User: An exposed phenylalanine marks a hydrophobic patch on the DUF2087 domain-containing protein from Enterococcus. How does this 68-residue minibinder sit against it?

Target: MEISTSAVRNQRFKLKEKERQATQFLSVMSLLKNGHDWQVHRGATMIDERYQIHEEERQHVCDTYFDEQGRLKQLPSKEKRKIIVLQKLSQLFDFQKNYSERAVNDLLKMKVDDYVTVRRYLIEYGFFRRTKDGATYWRQG

Starting binder: SREERIRQLLARYNIVYRFVYSLMKDGKEREAYAREYERLENLLFKTGDVKKYGEEMVELFIEAFLAQ

Structure prediction before any mutation:
């Protein structure tokens, strides 16, 4: 009975998480369909709320993965931690400013040894976008 | 300019892209999702066909989300 009860609690937790995700997905999708009724800042907040990143947890991850000089010690393997690290690194860049690939590399080199991997992740995770030819990068909020 | 308008539009699509990406496990499916979004983004910049490629992005998001 203890194993069965524990399995039910775990399943119930997973189902509530799926409901939360579906609600968030519909909210974000409605932003695309409503034209002038956009609530622009809600989307970025929803990604953070999906992961439920509390400020204390964010600070703990930053203290763990960055040294006293602000350099990244290693890239986390867990997705939540990786997102926190990438978000912090994205703060090296100004919104609405264009960067060459070299400029991105030069800024990342100040904080990261493996800046090529981090630059690719910044694109893949959606913190940055770039032109097809890679000539121009910009920070996406 | 046209490019600036497309970037502003794509900022909203990128919010949905990031949301779905964050739900996916690291692996080939997530890589394919990211590449397909990039492909559609490039086509949107090239052609300016916001309706066509915006609709394809929406379909991509729905399909990827439902697979989770």
């Amino acid at each position: 009975m203890e194993i069965s009860t524990s399995a039910v609690r775990n399943q119930r937790f997973k189902l509530k998480e799926k409901e939360r995700q579906a609600t968030q997905f519909l909210s974000v999708m409605s932003l695309l369909k409503n034209g002038h009724d956009w609530q622009v800042h809600r989307g970025a907040t929803m990604i953070d709320e999906r992961y439920q990143i509390h400020e204390e947890e964010r600070q703990h991850v930053c203290d763990t993965y960055f040294d006293e000089q602000g350099r990244l010690k290693q890239l986390p393997s867990k997705e939540k931690r990786k997102i926190i690290v990438l978000q912090k690194l994205s703060q090296l860049f100004d919104f609405q400013k264009n960067y060459s690939e070299r400029a991105v590399n030069d800024l990342l080199k100040m904080k990261v040894d493996d800046y090529v991997t981090v630059r690719r992740y910044l694109i893949e995770y959606g913190f940055f976008r770039r032109t097809k030819d890679g000539a121009t990068y910009w920070r996406q909020g | 300019s046209r490019e600036e308008r497309i970037r502003q539009l794509l900022a909203r699509y990128n919010i949905v892209y990031r949301f779905v990406y964050s739900l996916m496990k690291d692996g080939k499916e997530r890589e394919a999702y990211a590449r397909e979004y990039e492909r559609l983004e490039n086509l949107l910049f090239k052609t300016g066909d916001v309706k066509k490629y915006g609709e394809e992005m929406v379909e991509l998001f729905i399909e990827a989300f439902l697979a989770q």

Advisor: Every structure and effect on binding described here is computed, not measured. That residue, target Phe25, forms the patch with Val28, Met29 and Leu32, and binder helices 1 and 3 cover it. Helix 1 also meets the target backbone at Glu124 and Gly126, while helix 2 reaches target Glu79 and Arg129.

User: The first mutant has N42D and A64S. Binder Asn42 in helix 2 touches target Lys132; Ala64 in helix 3 has no steady contact.

Advisor: It ranks better and becomes the current lead. Asp42 still touches target Lys132, and Ser64 stays off the interface. A negative charge probably suits this basic region, though neither substitution is tested alone.

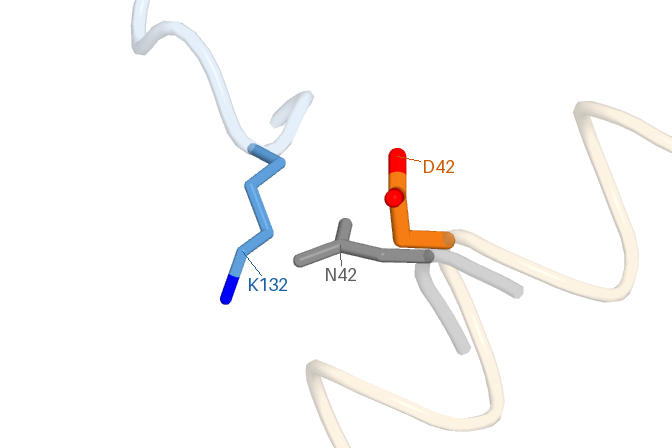
N42D beside target Lys132, with the old side chain gray, the new one orange and the target blue. Each close-up shows one of several predicted models, with close polar atoms joined by dashes; only those that persist from model to model count as bonds in the text.

User: What about adding Y17Q, R18Y, R30L and E31Y? Binder Tyr17 hydrogen-bonds to the backbone of target Glu124, Arg18 touches target Ile47 and Gly126, and Arg30 pairs with target Glu79. Glu31 has no steady partner.

Advisor: This ranks far worse, with no reliable placement on the target. Removing the tyrosine's hydrogen bond and the arginine's salt bridge may contribute.

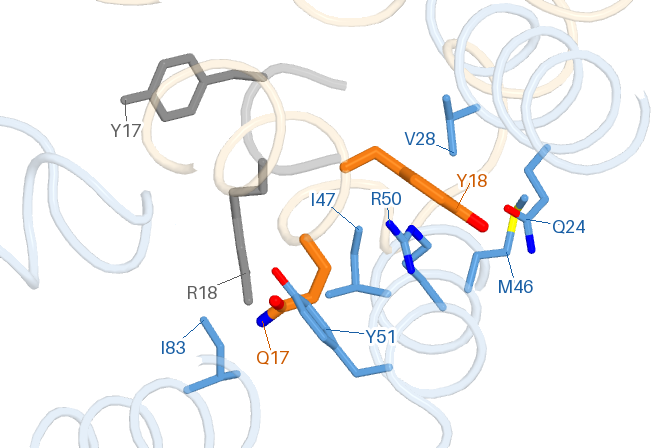
R18Y and Y17Q laid onto the earlier pose, near target Ile47, Arg50 and Tyr51.

User: And I15L, V16A, F19L and F65Q? The old side chains cover the target's hydrophobic face, including Phe25, Val28, Met29, Leu31 and Leu32.

Advisor: By the model, binding is far less likely, and the pose is uncertain. Trimming a valine and removing two aromatic rings probably leaves that face poorly covered.

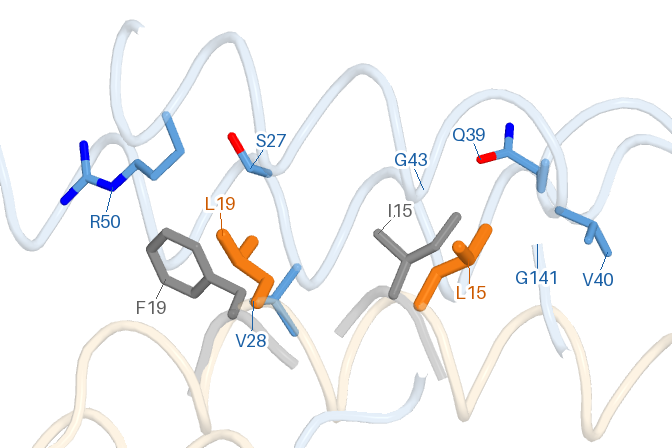
I15L and F19L near target Val28, Val40 and Arg50.

User: Consider R7Q, Y13W, F19G and R30A. In order, the old residues meet target Asn98 and Trp138, Leu32, the Phe25 patch, and Glu79.

Advisor: They are expected to hurt greatly, and no convincing complex forms. Glycine may both empty the ring's space and loosen helix 1.

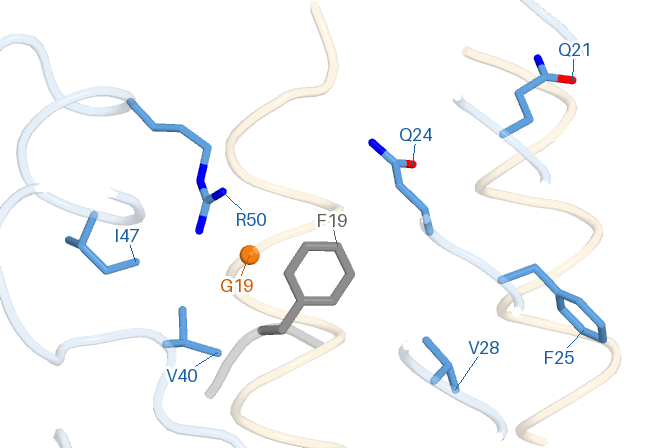
F19G opposite target Gln24, Phe25 and Val28.

User: How do R7N and I15T fare? Binder Arg7 hydrogen-bonds to target Asn98 and lies against Trp138; binder Ile15 touches target Leu31, Val40 and Gly43.

Advisor: The pair ranks far worse, without a dependable pose. Asparagine may lack arginine's reach, while threonine brings a hydroxyl to a nonpolar contact.

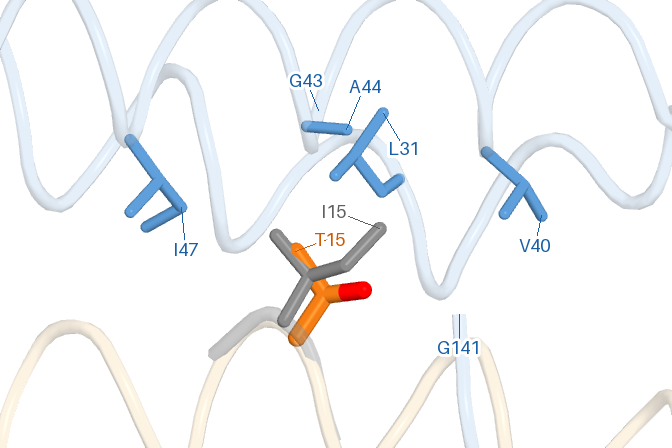
I15T laid onto the earlier pose, by target Leu31, Val40 and Gly43.

User: What of R7I, F19H, Y21I and Y37D? The old residues rest on target Trp138, Phe25, Tyr125 and Arg129, respectively.

Advisor: Predicted binding becomes far less likely, and the contacts are unclear. Changing three aromatic side chains plausibly weakens packing in several places.

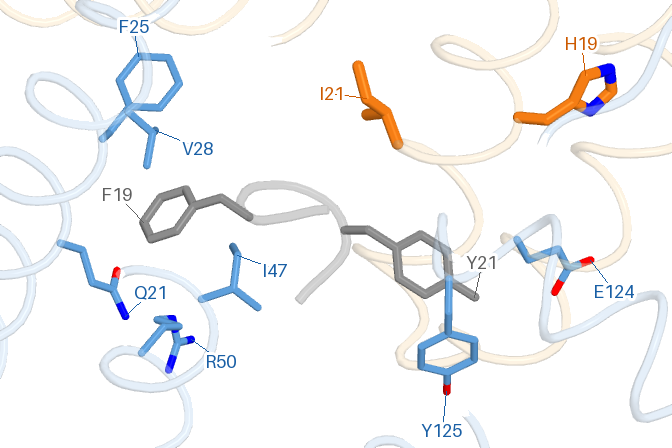
F19H and Y21I laid onto the earlier pose, near target Phe25, Glu124 and Tyr125.

User: Suppose the mutant has R18M, L23F, R30K and F65L. Those positions touch target Ile47, Gln21, Glu79 and Phe25, in that order.

Advisor: It ranks far worse and cannot be placed reliably. Lysine keeps the charge and leucine stays nonpolar, but arginine's hydrogen-bond geometry or phenylalanine's breadth may matter too.

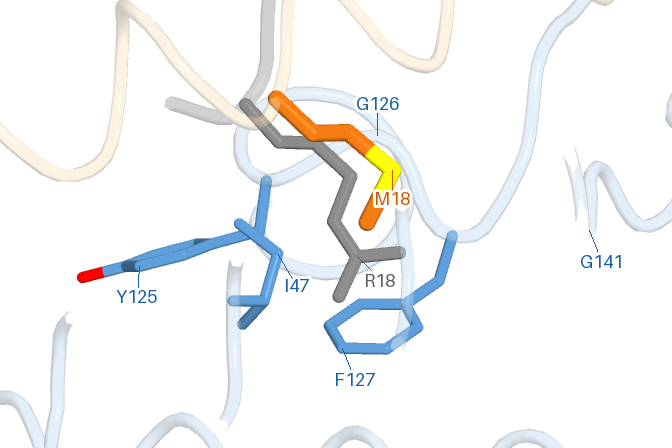
R18M among target Ile47, Tyr125 and Gly126.

User: And I15P with D42H? Binder Ile15 lies against target Leu31, and binder Asp42 against target Lys132.

Advisor: This ranks worse. Pro15 touches target Trp38 instead, and His42 hydrogen-bonds to the target backbone at Arg130 and Lys132. Binder Phe19 loses target Val28. Proline may distort helix 1 enough to outweigh the new bonds.

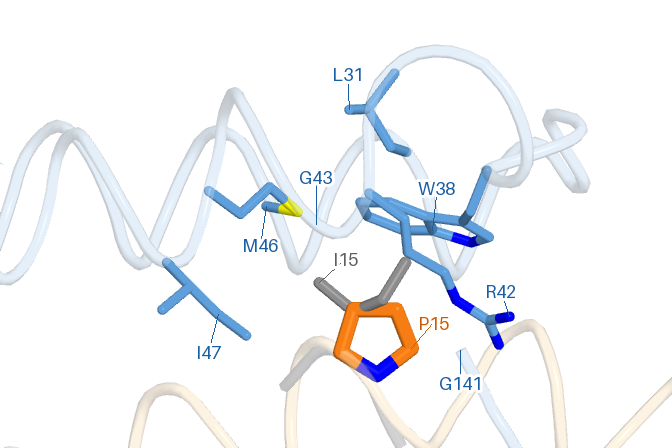
I15P near target Leu31 and Trp38.

User: Take Y13T, V16I, S22A and E38Q. Binder Tyr13 and Val16 share target Leu32, Ser22 touches target Tyr51, and Glu38 pairs with target Arg130.

Advisor: Together they are expected to hurt badly, leaving no trustworthy pose. Shrinking one side chain and enlarging its neighbour may spoil the fit around target Leu32.

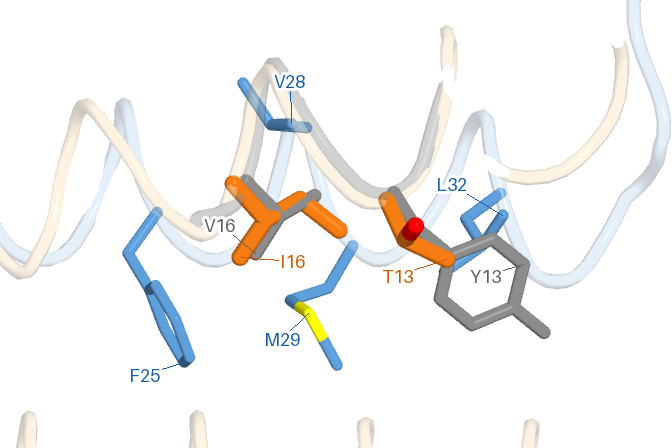
V16I and Y13T facing target Val28, Met29 and Leu32.

User: What happens with R18K, Y21D, E31D and Y37F? Binder Arg18 meets target Gly126, Tyr21 meets target Glu124 and Tyr125, and Tyr37 meets target Arg129. Glu31 is free.

Advisor: The mutant ranks far worse, its placement unresolved. Asp21 would replace a ring with a negative charge beside target Glu124, a plausible source of repulsion.

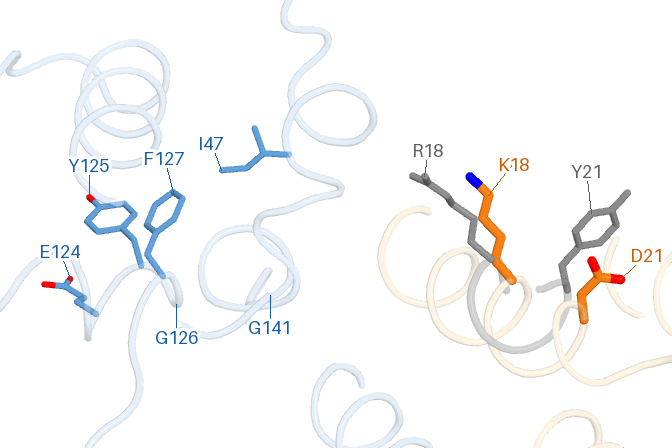
R18K and Y21D by target Glu124, Tyr125 and Gly126.

User: How about A11F, E38D, D42E and Q68M? The old residues contact target Val40, Arg130, Lys132 and, faintly, Lys18.

Advisor: By the model, this is far less likely to bind. Phe11 reaches target Gln140 and Gly141, Asp38 and Glu42 form salt bridges with target Arg129 and Lys132, and Met68 stays marginal. Binder Asn14 loses its packing against target Gly126, so the new ring may crowd that corner.

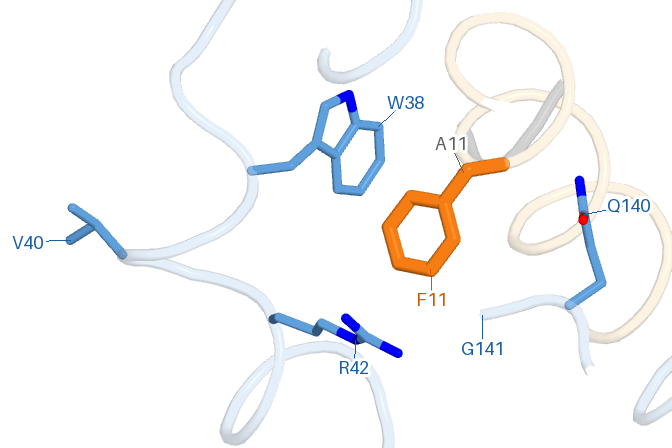
A11F near target Val40, Gln140 and Gly141.

User: And F19M with E38K? Binder Phe19 touches target Gln24, Phe25, Val28 and Arg50; binder Glu38 pairs with target Arg130.

Advisor: They are expected to hurt. Met19 keeps only target Gln24 and Phe25, and Lys38 sits near target Arg129. Thinner packing and charge repulsion could both contribute.

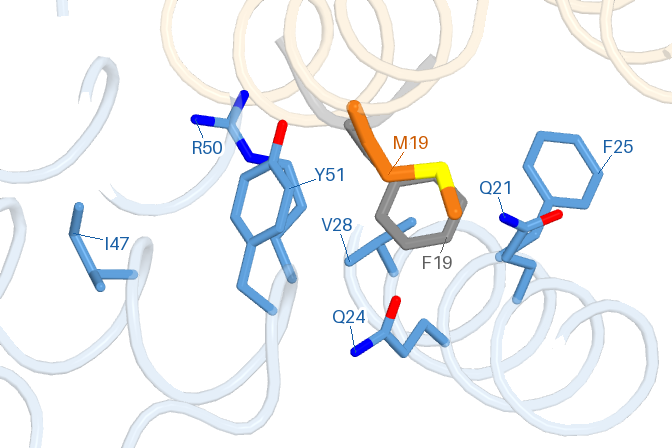
F19M against target Gln24, Phe25 and Val28.

User: What do L10I and S22H do? In helix 1, Leu10 grazes target Gln140 and Ser22 touches target Tyr51.

Advisor: They rank far worse. Ile10 remains peripheral, while His22 contacts target Arg50, Tyr51, Ile83 and Tyr125. Crowding is possible, but the contacts do not explain the drop.

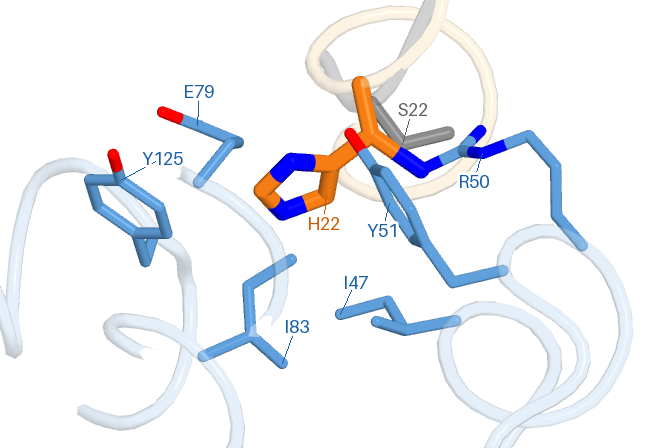
S22H among target Arg50, Tyr51, Ile83 and Tyr125.

User: Consider E41S and D42N in helix 2. Glu41 forms a salt bridge with target Arg129, and Asp42 touches target Lys132.

Advisor: Modelled binding is much less likely. Both new residues hydrogen-bond to target Arg129, but the pose shifts and binder Tyr37 loses that arginine. Neutral groups seem poor replacements for the acidic pair.

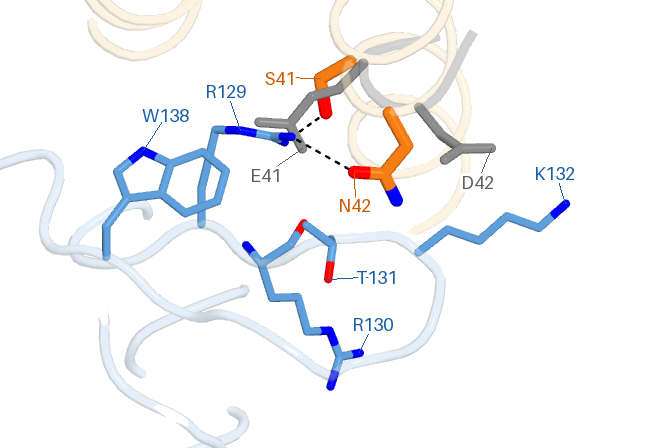
E41S and D42N near target Arg129 and Lys132.

User: What about I15R and R18H? Binder Ile15 touches target Leu31 and Val40; binder Arg18 touches target Ile47 and Gly126.

Advisor: The mutant ranks far worse. Arg15 keeps those partners, but His18 only brushes target Glu124. The binder moves, and its Asn14 and Tyr17 lose their hydrogen bonds to the target backbone. Histidine may be too short to hold this region.

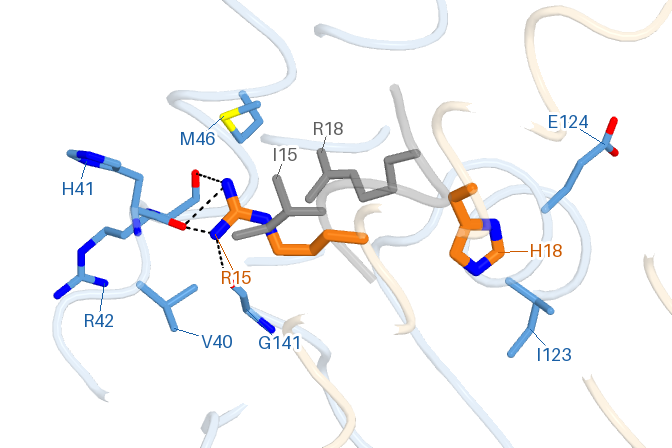
R18H and I15R near target Val40, Arg42 and Glu124.

User: And A34M, Y37F, E38Q and K46E, all in helix 2? Tyr37 touches target Arg129 and Glu38 pairs with target Arg130; Ala34 and Lys46 have no steady contacts.

Advisor: This ranks better, and all four join the current lead. Met34 reaches target Glu124 and Gln38 lies against target Arg129, while Phe37 and Glu46 lack steady partners. Binder Tyr17 gains target Tyr125, Arg18 bonds to the backbone of target Gly126, and Asn14 switches to that of target Gln140. Methionine may fill a gap and help seat helix 1, but no substitution is isolated.

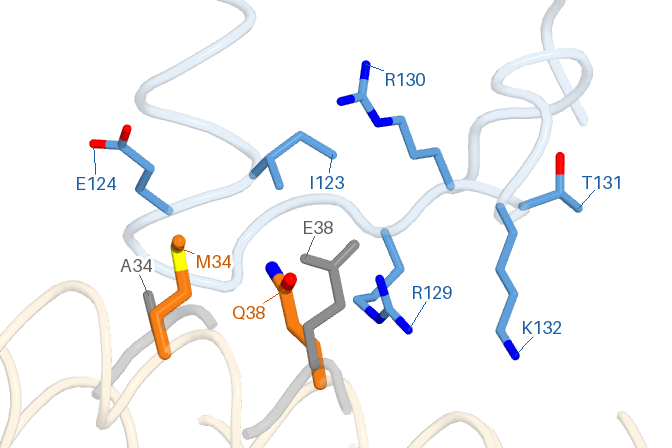
E38Q and A34M beside target Glu124, Arg129 and Arg130.

User: From there, what of L10R, R18F, V58I and I62R? Binder Leu10 touches target Gln140, and Arg18 now bonds to the target backbone at Tyr125, Gly126 and Gly141. Binder Val58 and Ile62 cover target Met29.

Advisor: They are expected to hurt severely. Phe18 packs against target Ile83 and Phe127 but cannot make those bonds. Ile58 keeps target Met29, while Arg10 and Arg62 approach target Arg129 and Lys33. Lost hydrogen bonds and repulsion are likely causes.

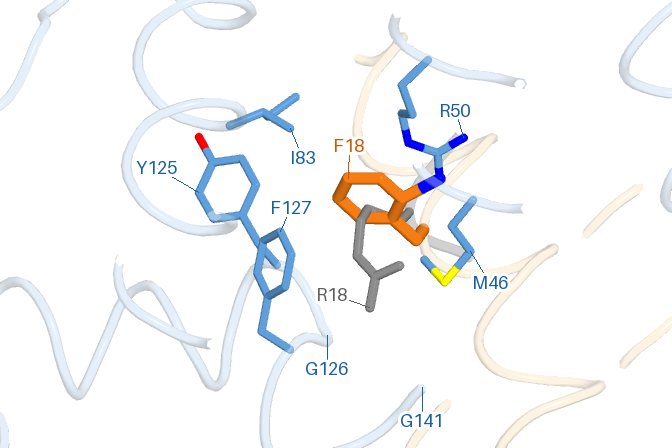
R18F among target Ile83, Tyr125 and Phe127.

User: How do E4D, Y13R, N14D and Q38M fare? In order, the old residues graze target Gln96, cover Leu32, bond to the Gln140 backbone and touch Arg129.

Advisor: They rank far worse, with no credible pose. Charge may be unwelcome beside both the leucine and the target backbone.

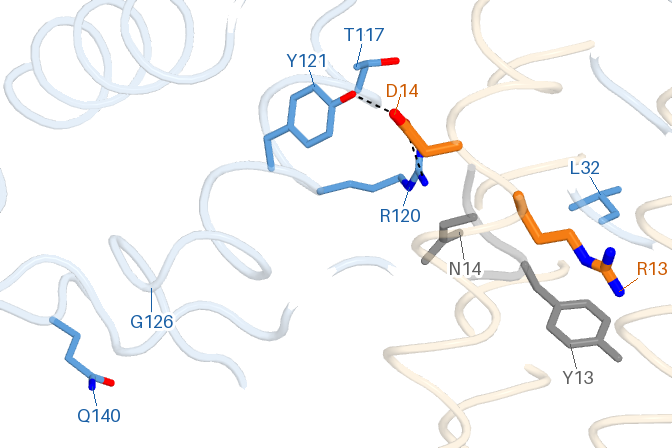
N14D and Y13R near target Leu32, Gly126 and Gln140.

User: And Q8E with V16P? Binder Gln8 has no steady contact; Val16 sits against target Val28, Met29 and Leu32.

Advisor: By the model, binding is far less likely, and the orientation is uncertain. Proline probably disrupts helix 1 where it crosses the patch.

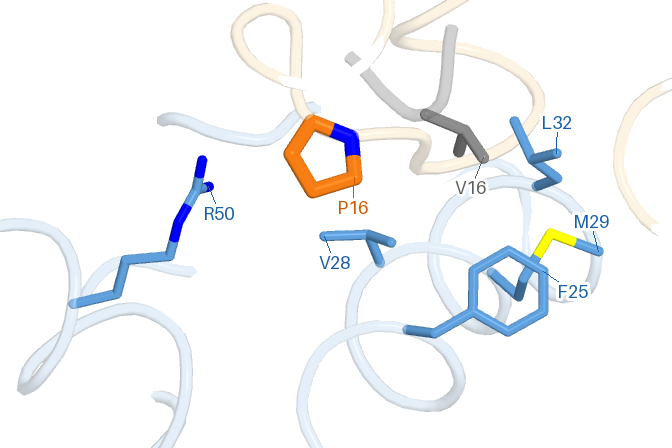
V16P laid onto the earlier pose, facing target Val28, Met29 and Leu32.

User: Which design is best overall?

Advisor: The one carrying A34M, Y37F, E38Q, N42D, K46E and A64S ranks far better than the start and has a confidently predicted interface.

Final binder: SREERIRQLLARYNIVYRFVYSLMKDGKEREAYMREFQRLEDLLFETGDVKKYGEEMVELFIESFLAQ

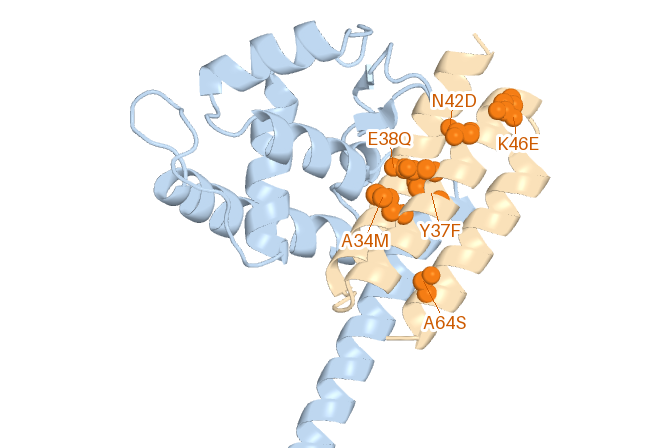
The final complex, with the target pale blue, the binder pale orange and the changed side chains as orange spheres.

User: So what does this target want from a binder?

Advisor: The predictions favor nonpolar cover from target Phe25 to Leu32: aromatic rings at binder positions 13, 19, 61 and 65, and aliphatic side chains at 15, 16, 20, 58 and 62. Around target Tyr125, they favor binder Tyr17 and Tyr21 for packing and Arg18 for hydrogen bonds to the backbone. In helix 2, Arg30 pairs with target Glu79, Met34 rests on target Glu124, and acidic Glu41 and Asp42 both end up paired with target Arg129.

Because the substitutions come in groups, these individual preferences are inferences. The predictions argue against proline or glycine in helix 1, smaller or polar side chains over the hydrophobic patch, extra bulk at binder positions 11 and 22, and positive charge near target Arg129 or Lys33.